User: The target is the fibrinogen C-terminal domain of human contactin-associated protein-like 2. Where does this 64-residue minibinder sit on it?

Target: NSIYEPSCEAYKHLGQTSNYYWIDPDGSGPLGPLKVYCNMTEDKVWTIVSHDLQMQTPVVGYNPEKYSVTQLVYSASMDQISAITDSAEYCEQYVSYFCKMSRLLNTPDGSPYTWWVGKANEKHYYWGGSGPGIQKCACGIERNCTDPKYYCNCDADYKQWRKDAGFLSYKDHLPVSQVVVGDTDRQGSEAKLSVGPLRCQGDRNYW

Starting binder: MSNEELHQRELEAIERFDELDAEFDAAVAAGADPDEIEEAFDEMFDALLEVQDAWPEAFKWQQQ

Here is the predicted structure of the unmutated complex.
């Protein structure tokens, strides 16, 4: 029997407002409590789980055989995070890649330069705005990339800054635990990476 | 600071980022000078860092 509520929704039901809370998703089960931020609007409650990435990580280049790995360490265990994502109706996480002569998802052969690793330790080759199995960025889905022959703005390999950003929203793959980047080793190549917090909305146990 | 005041500051930071993000996109779409694109990027990126500083969870739990 936990002294903590099981979710942000439970705290909202008790009349609480947006703040940090300890939640215990499995009650007296083996998962211990975790501290989350509950963002409570009038019609939605978001559970926000943070990670240790303080700033945009400069991606320092290696040749394609030596990748740049960005590991994210969350404030909760993967088992605790899975309890949150399993009970939520929707989860999202924003990812941004800023690029100068650094390609993101598609080599000329169609293989990726970059992938991210999710909840099940599996590689994923889609960027924010796209979805599982669709190796595109948001602009490729929306058909509004600056150069229409590419599926990601970064893949056009421009000498000036470009970006590919959007929400990852297939909750069974979230959270992002790693981003692996392979195209930062050429002279003049530069990239920056931003990964937002995990944001989950809804509690199936209360609806 | 109240929770309402913290939320308002977060929203203001996001709004500023959204404006500068759109200006960056517009500069790219217009084929602006490389120096103009570089400056627009720097301003947008600095605003993004301000959003990250305003996020209550993502960037303040480094000490767990």
């Amino acid at each position: 029997n936990s002294i903590y509520e099981p979710s942000c929704e439970a705290y909202k039901h008790l009349g609480q407002t947006s703040n940090y809370y300890w939640i215990d998703p499995d009650g007296s089960g083996p998962l211990g409590p975790l501290k989350v931020y509950c963002n409570m609007t009038e019609d939605k409650v978001w559970t926000i789980v943070s990670h240790d990435l303080q700033m945009q990580t400069p991606v320092v280049g290696y040749n394609p055989e030596k990748y740049s790995v960005t590991q994210l360490v969350y404030s909760a265990s993967m088992d605790q995070i899975s309890a949150i994502t399993d009970s939520a109706e929707y989860c999202e996480q924003y990812v941004s890649y800023f690029c100068k002569m650094s390609r993101l998802l598609n080599t000329p052969d169609g293989s990726p330069y970059t992938w991210w690793v999710g909840k099940a330790n599996e590689k994923h080759y889609y960027w924010g705005g796209s979805g599982p199995g669709i190796q595109k960025c948001a602009c490729g889905i929306e058909r509004n990339c600056t150069d229409p022959k590419y599926y990601c703005n970064c893949d056009a390999d421009y000498k000036q800054w470009r970006k590919d950003a959007g929400f990852l929203s297939y909750k069974d793959h979230l959270p992002v635990s790693q981003v692996v980047v392979g195209d930062t080793d050429r002279q003049g190549s530069e990239a920056k990476l931003s990964v937002g917090p995990l944001r989950c909305q809804g509690d199936r146990n209360y609806w | 600071m109240s929770n309402e005041e913290l939320h308002q500051r977060e929203l203001e930071a996001i709004e500023r980022f959204d404006e500068l993000d759109a200006e960056f996109d517009a500069a790219v779409a217009a084929g602006a000078d490389p120096d103009e694109i570089e400056e627009a990027f720097d301003e947008m990126f600095d605003a993004l860092l301000e959003v990250q500083d305003a996020w209550p969870e993502a960037f303040k739990w480094q000490q767990q």

Reply: Its two helices lie across strands and loops, covering the target's F98 and W161 and placing acidic side chains beside the target's K100 and K163. All structures and binding effects here are computed, and would take experiments to confirm.

User: In the first round, do the binder swaps H7F and W55F leave binding intact?

Reply: Yes, predicted binding is essentially untouched. Position 7, in helix 1, has no stable partner either way. In helix 2, the smaller F55 loses target P197, while the binder shifts and forms hydrogen bonds elsewhere, perhaps compensating. The starting design remains the parent sequence, the best so far, on which the next swaps are made.

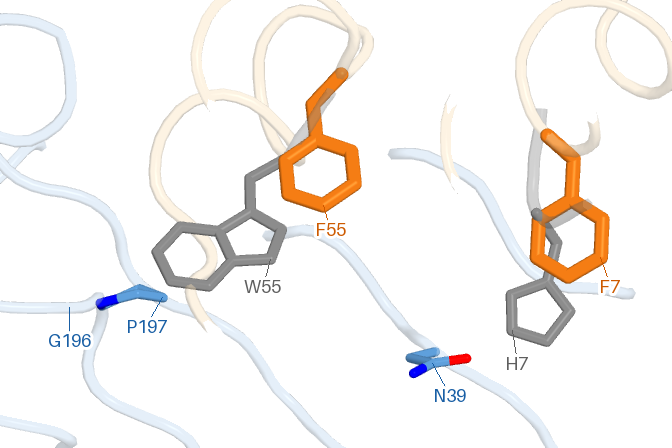
W55F and H7F are shown with target N39, G196 and P197, with old side chains gray, new ones orange and target residues blue. The close-ups each come from a single predicted structure, whose polar contacts are dashed; some don't hold up in repeat predictions, and the text doesn't count them.

User: Would V28K, F45Y, W55F and W61R likely compromise the binder's hold?

Reply: Yes, likely severely, and no reliable pose emerges. In the parent sequence, V28 rests against target R162, and F45 against target F98 and K192. A lysine beside that arginine could be repelled, but no single swap can be blamed.

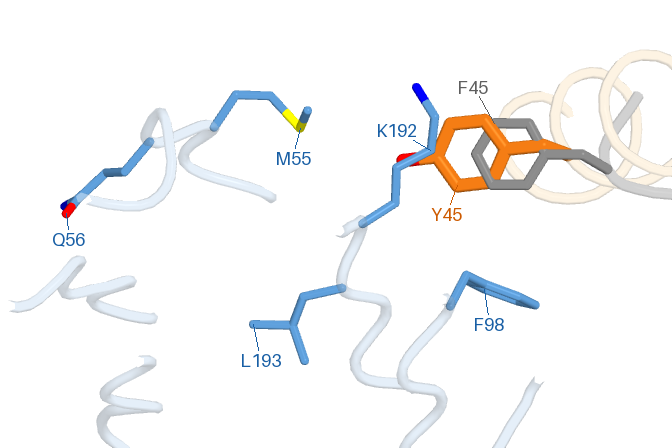
F45Y is shown with target M55, F98 and K192.

User: Do N3Y and W55I do anything to binding at all?

Reply: Not really, they are predicted to be neutral. Position 3, early in helix 1, goes from grazing target N19 to grazing Y20. As the binder shifts, position 55 trades target P197 for Q54 and M55, possibly an even exchange. Neither swap is kept.

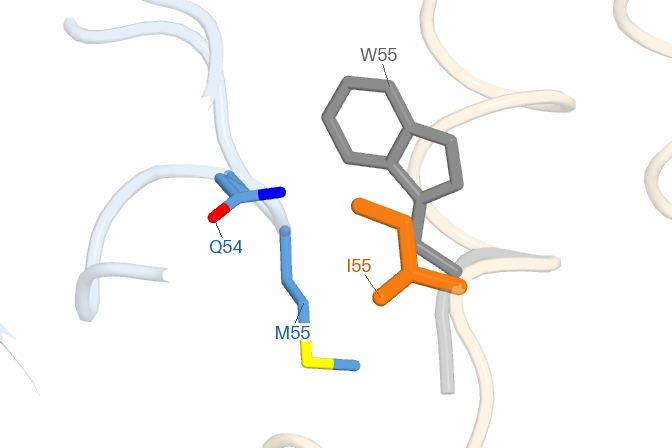
W55I is shown with target Q54 and M55, the old binder overlaid on the new pose.

User: Gain, loss or no change from H7R and Q52E?

Reply: A predicted gain. Where H7 has no lasting partner, the longer R7 hydrogen-bonds to target Y37. In helix 2, position 52 gives up a hydrogen bond to target S194, settles against target Q54 and M55, and bonds to the latter's backbone, a suitable job for a carboxylate. Either swap could be responsible, and both enter the parent sequence.

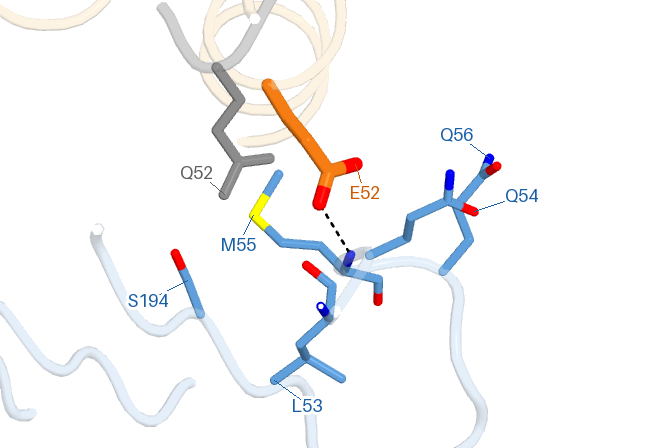
Q52E is shown with target Q54, M55 and S194.

User: What would you expect from W55G and K60Q?

Reply: Expect stronger binding, probably. The contacts don't readily explain it: glycine loses the tryptophan's contacts with target I48, S50 and P197, and position 60 only skims the surface either way. The pose shifts, bringing binder P56 against target Y37 and binder E57 against target I48, which may help. Both swaps carry forward.

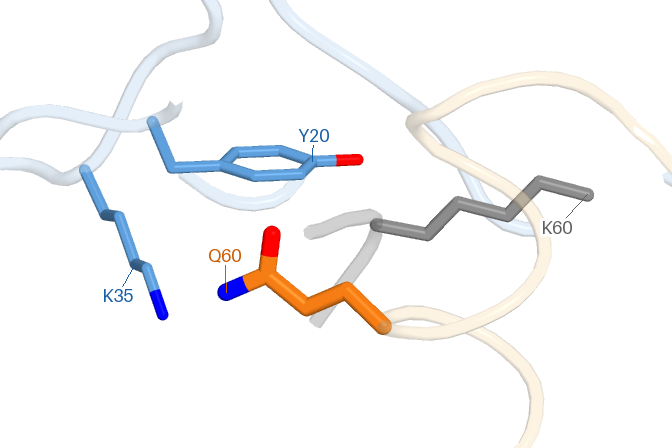
K60Q is shown with target Y20 and K35, the old binder overlaid on the new pose.

User: Does the variant with F24W, L48M, E57W and W61K weaken or strengthen the association?

Reply: It weakens it greatly in the prediction. Positions 24 and 48 keep their partners, but W57 leaves target I48 and P197 for Y37, and K61 leaves target D52 and Q54 for P197. Binder D25 also loses its salt bridge to target K163. The new bulky rings may force a poorer fit, and the parent sequence stands.

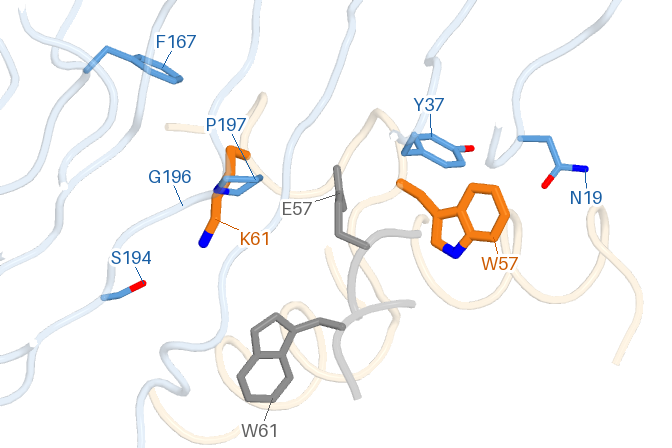
E57W and W61K are shown with target Y37 and P197, the old binder overlaid on the new pose.

User: Do E38Y and F41S leave binding intact?

Reply: No, they badly impair predicted binding, leaving no trustworthy pose. In helix 2 of the parent sequence, E38 pairs with target K100, and F41 nestles among target F98, W161 and K192. Removing a charge and an aromatic ring together plausibly undermines this patch. Both are dropped.

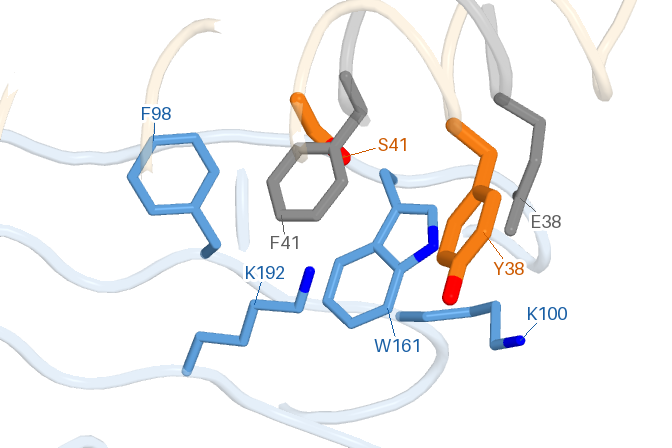
F41S and E38Y are shown with target F98, K100, W161 and K192.

User: Would N3P, F45Y, D46S and P56L likely compromise the hold?

Reply: Yes, likely so. Positions 3, 45 and 46 keep much the same relationship to the target. P56, however, lies against target Y20 and Y37 and bonds to Y20 through its backbone, whereas L56 only brushes target D52 and Q54. The shift also separates binder L48 from target M55. That looser packing may explain the loss, and nothing is kept.

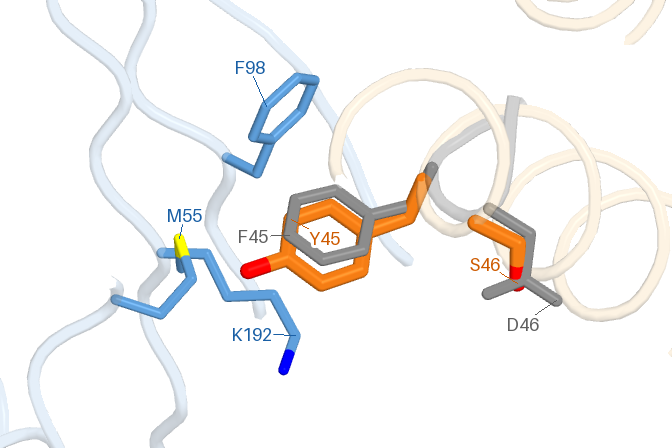
F45Y and D46S are shown with target M55, F98 and K192.

User: Do D25Q, I37G, E38Q and L48Y do anything to binding?

Reply: Yes, they sharply weaken it in the model, and the binder cannot be placed reliably. They remove the charges that pair with target K163 and K100, strip away a side chain touching target Q160, and enlarge one facing target M55 and F98. Glycine may also destabilize helix 2. These effects cannot be separated, and the parent sequence stays.

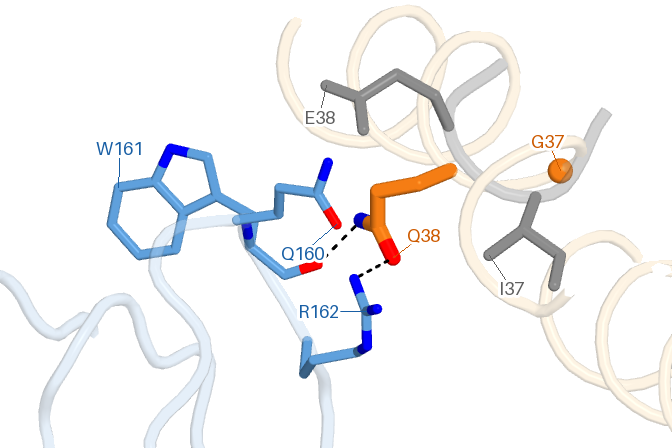
E38Q and I37G are shown with target Q160, W161 and R162, the old binder overlaid on the new pose.

User: Gain, loss or no change from P56L and A58G?

Reply: No change is predicted. L56 keeps proline's contacts with target Y20 and Y37. Position 58, previously unengaged, gains a backbone hydrogen bond to target S50, as does binder F59. Glycine's flexibility may allow this, but it brings no clear benefit, so the pair is set aside.

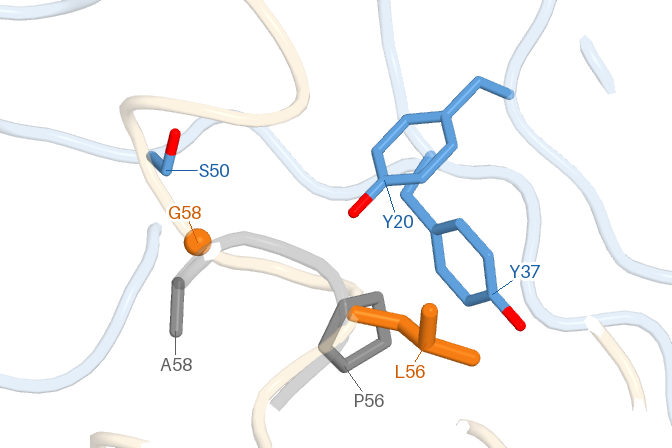
P56L and A58G are shown with target Y20, Y37 and S50.

User: What would you expect from N3V, G55W, P56L and A58G together?

Reply: Expect tighter binding, probably. V3 sits against target Y20, where asparagine only grazes target N19. The restored W55 covers target G196 and P197, L56 moves to target Q54, and G58 makes only glancing contact. Since the last two swaps are neutral as a pair, the added nonpolar surface at 3 or 55 may matter, perhaps in combination with them. All four join the parent sequence.

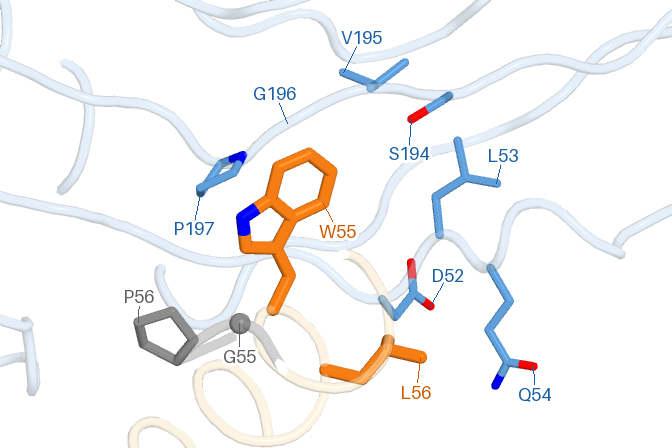
P56L and G55W are shown with target Q54, G196 and P197, the old binder overlaid on the new pose.

User: Does E38Q with W61I weaken or strengthen the association?

Reply: It is predicted to weaken it. Q38 replaces the salt bridge to target K100 with hydrogen bonds to target K100 and W161. Near the binder's end, I61 loses tryptophan's packing against target Y20 and its backbone bond to target K35. Either loss could matter, and neither swap is kept.

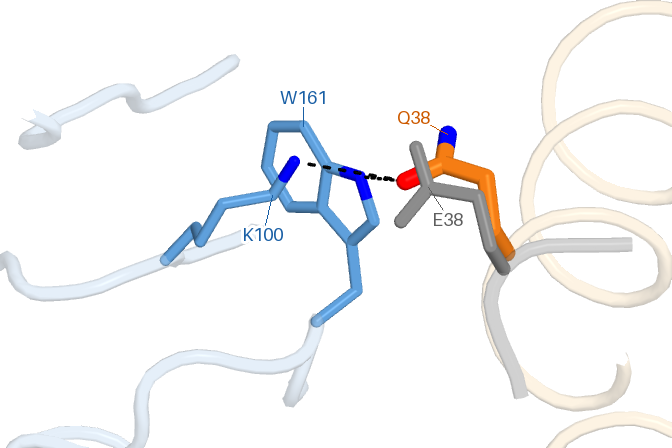
E38Q is shown with target K100 and W161.

User: Do V28E and L56K leave binding intact?

Reply: No, they impair modelled binding. E28 gains a salt bridge to target R162 in place of valine's packing against target T146 and R162, and K56 adds a hydrogen bond to its existing partner, target Q54. Binder I37 and L49 lose contacts too. The new polar bonds may not repay the lost packing and the cost of shedding water. The parent sequence stands.

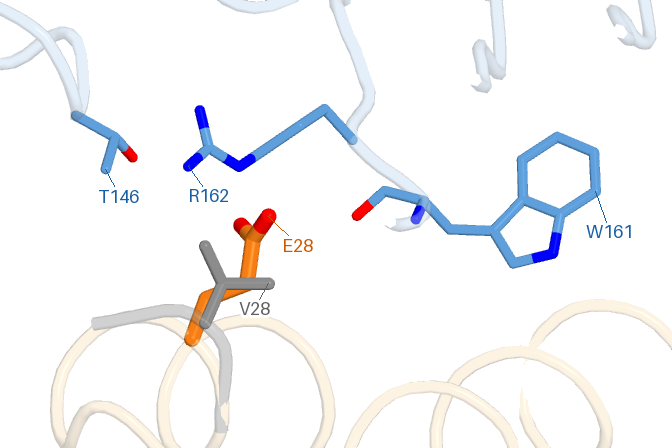
V28E is shown with target T146, W161 and R162.

User: Would E38Q with D46S likely compromise the hold?

Reply: Unlikely; the hold probably stays the same. Q38 again hydrogen-bonds to target K100 and W161, and position 46 has no stable partner either way. The charge at 38 therefore seems dispensable, which points to W61I as the likelier cause of the loss in its round. The parent sequence is unchanged.

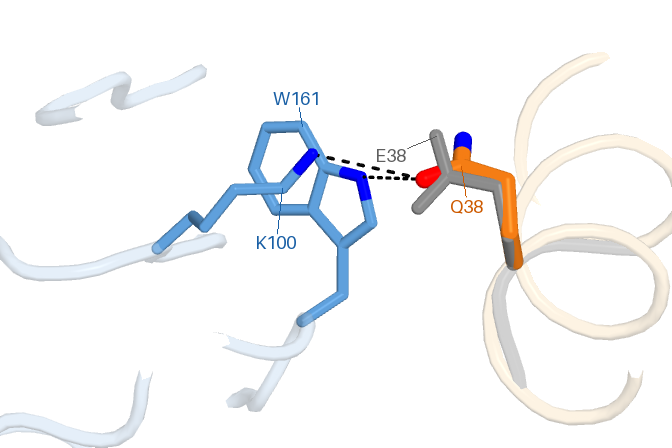
E38Q is shown beside target K100 and W161.

User: Do E52L and W61R do anything to binding at all?

Reply: Yes, they weaken predicted binding a great deal. L52 still touches target Q54, but loses target M55 and the bond to its backbone, which a leucine side chain cannot make. R61 loses target Y20 and K35. Both positions may help secure this end of the binder, though their shares are unresolved. Both swaps are dropped.

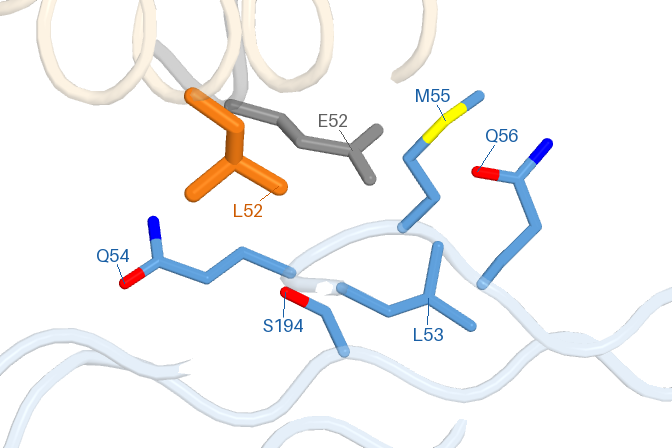
E52L is shown with target Q54, M55 and Q56.

User: Gain, loss or no change from V3Y and L49Y?

Reply: No change, as computed. Y3 keeps target Y20 and adds a hydrogen bond to target N19. In helix 2, Y49 only brushes target M55, where leucine fits against target M55 and Q56. The effects may cancel, or both may be small. Neither carries forward.

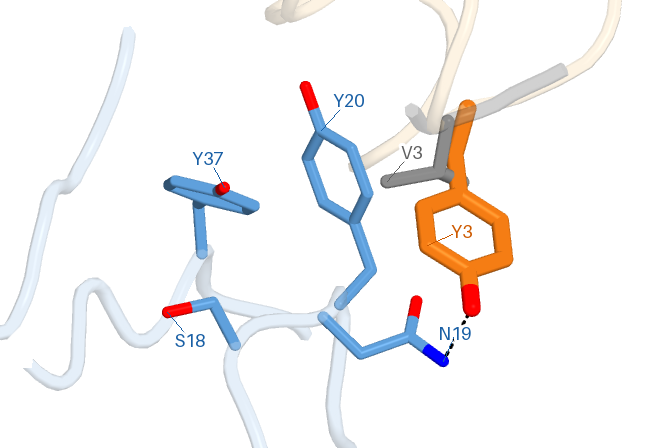
V3Y is shown with target N19, Y20 and Y37.

User: What would you expect from D25Q and F45Y?

Reply: Expect roughly unchanged binding. Q25 loses the salt bridge to target K163, perhaps tolerably because binder D21 also pairs with that lysine. Y45 loses target F98 but stays against target M55 and K192. Neither swap is kept, though neither seems sufficient to explain the losses in earlier rounds containing it.

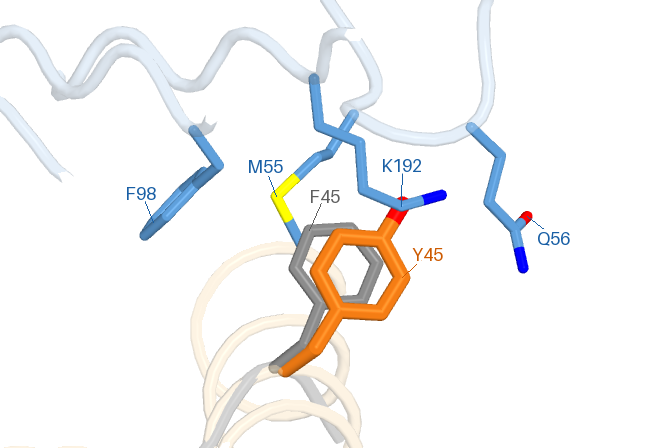
F45Y is shown with target M55, Q56, F98 and K192.

User: Does R7F with F41V weaken or strengthen the association?

Reply: It does neither in the prediction. F7 keeps arginine's contact with target Y37 and adds target Y20. The smaller V41 retains target W161 but loses target F98 and K192, while binder F45 now reaches that tryptophan too. The added aromatic packing may offset the loss. The parent sequence stays.

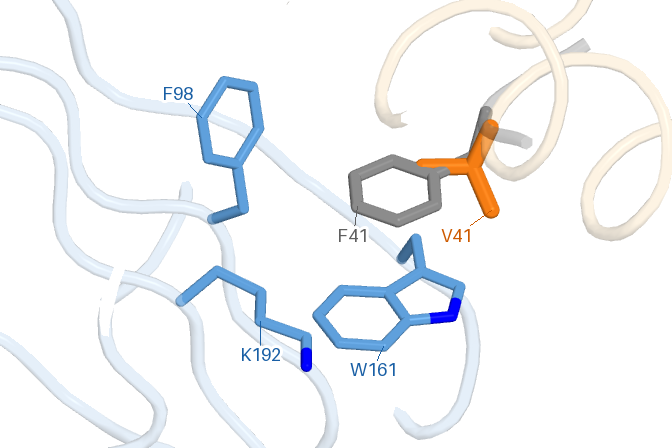
F41V is shown with target F98, W161 and K192.

User: Which design comes out best overall?

Reply: The one carrying N3V, H7R, Q52E, P56L, A58G and K60Q, with W55 removed and then restored. Its predicted binding is far better than the starting design's, and its interface is modelled with confidence.

Final binder: MSVEELRQRELEAIERFDELDAEFDAAVAAGADPDEIEEAFDEMFDALLEVEDAWLEGFQWQQQ

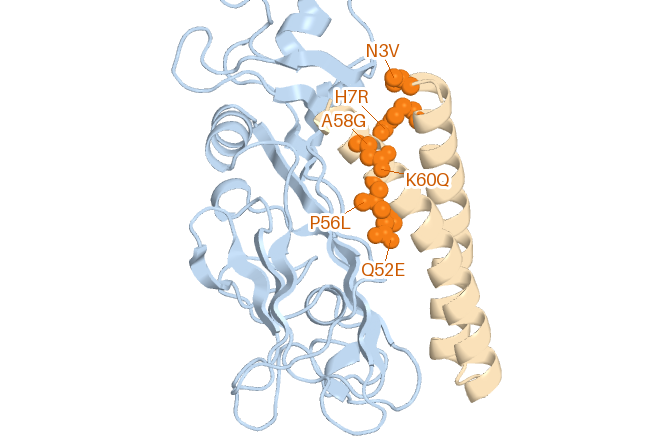
The whole final complex is shown with the target pale blue, the binder pale orange and side chains that differ from the start as orange spheres.

User: What does this target want from a binder?

Reply: The predictions favor a nonpolar face on helix 2, with binder F41, M44, F45, L48 and L49 covering the patch around target M55, F98, W161 and K192. On helix 1, they favor nonpolar F24 and V28 against target R162, and side chains at 3 and 7 able to lie against target Y20 and Y37. Binder D21 and D25 pair with target K163, and binder E38 with target K100, although glutamine appears acceptable at either 25 or 38.

Toward the binder's end, they favor a hydrogen-bond acceptor such as E52 at the backbone of target M55, and an aromatic W61 beside target Y20. Binder F59 and Q62 engage the region around target S50, while position 55 tolerates very different sizes.

Because the swaps come in groups, the cautions apply to combinations. The predictions argue against making 41 small and polar while placing tyrosine at 38, putting glutamate at 28 with lysine at 56, and changing several helix-face contacts at once. They also disfavor replacing W61 once it is engaged, especially while making 52 nonpolar.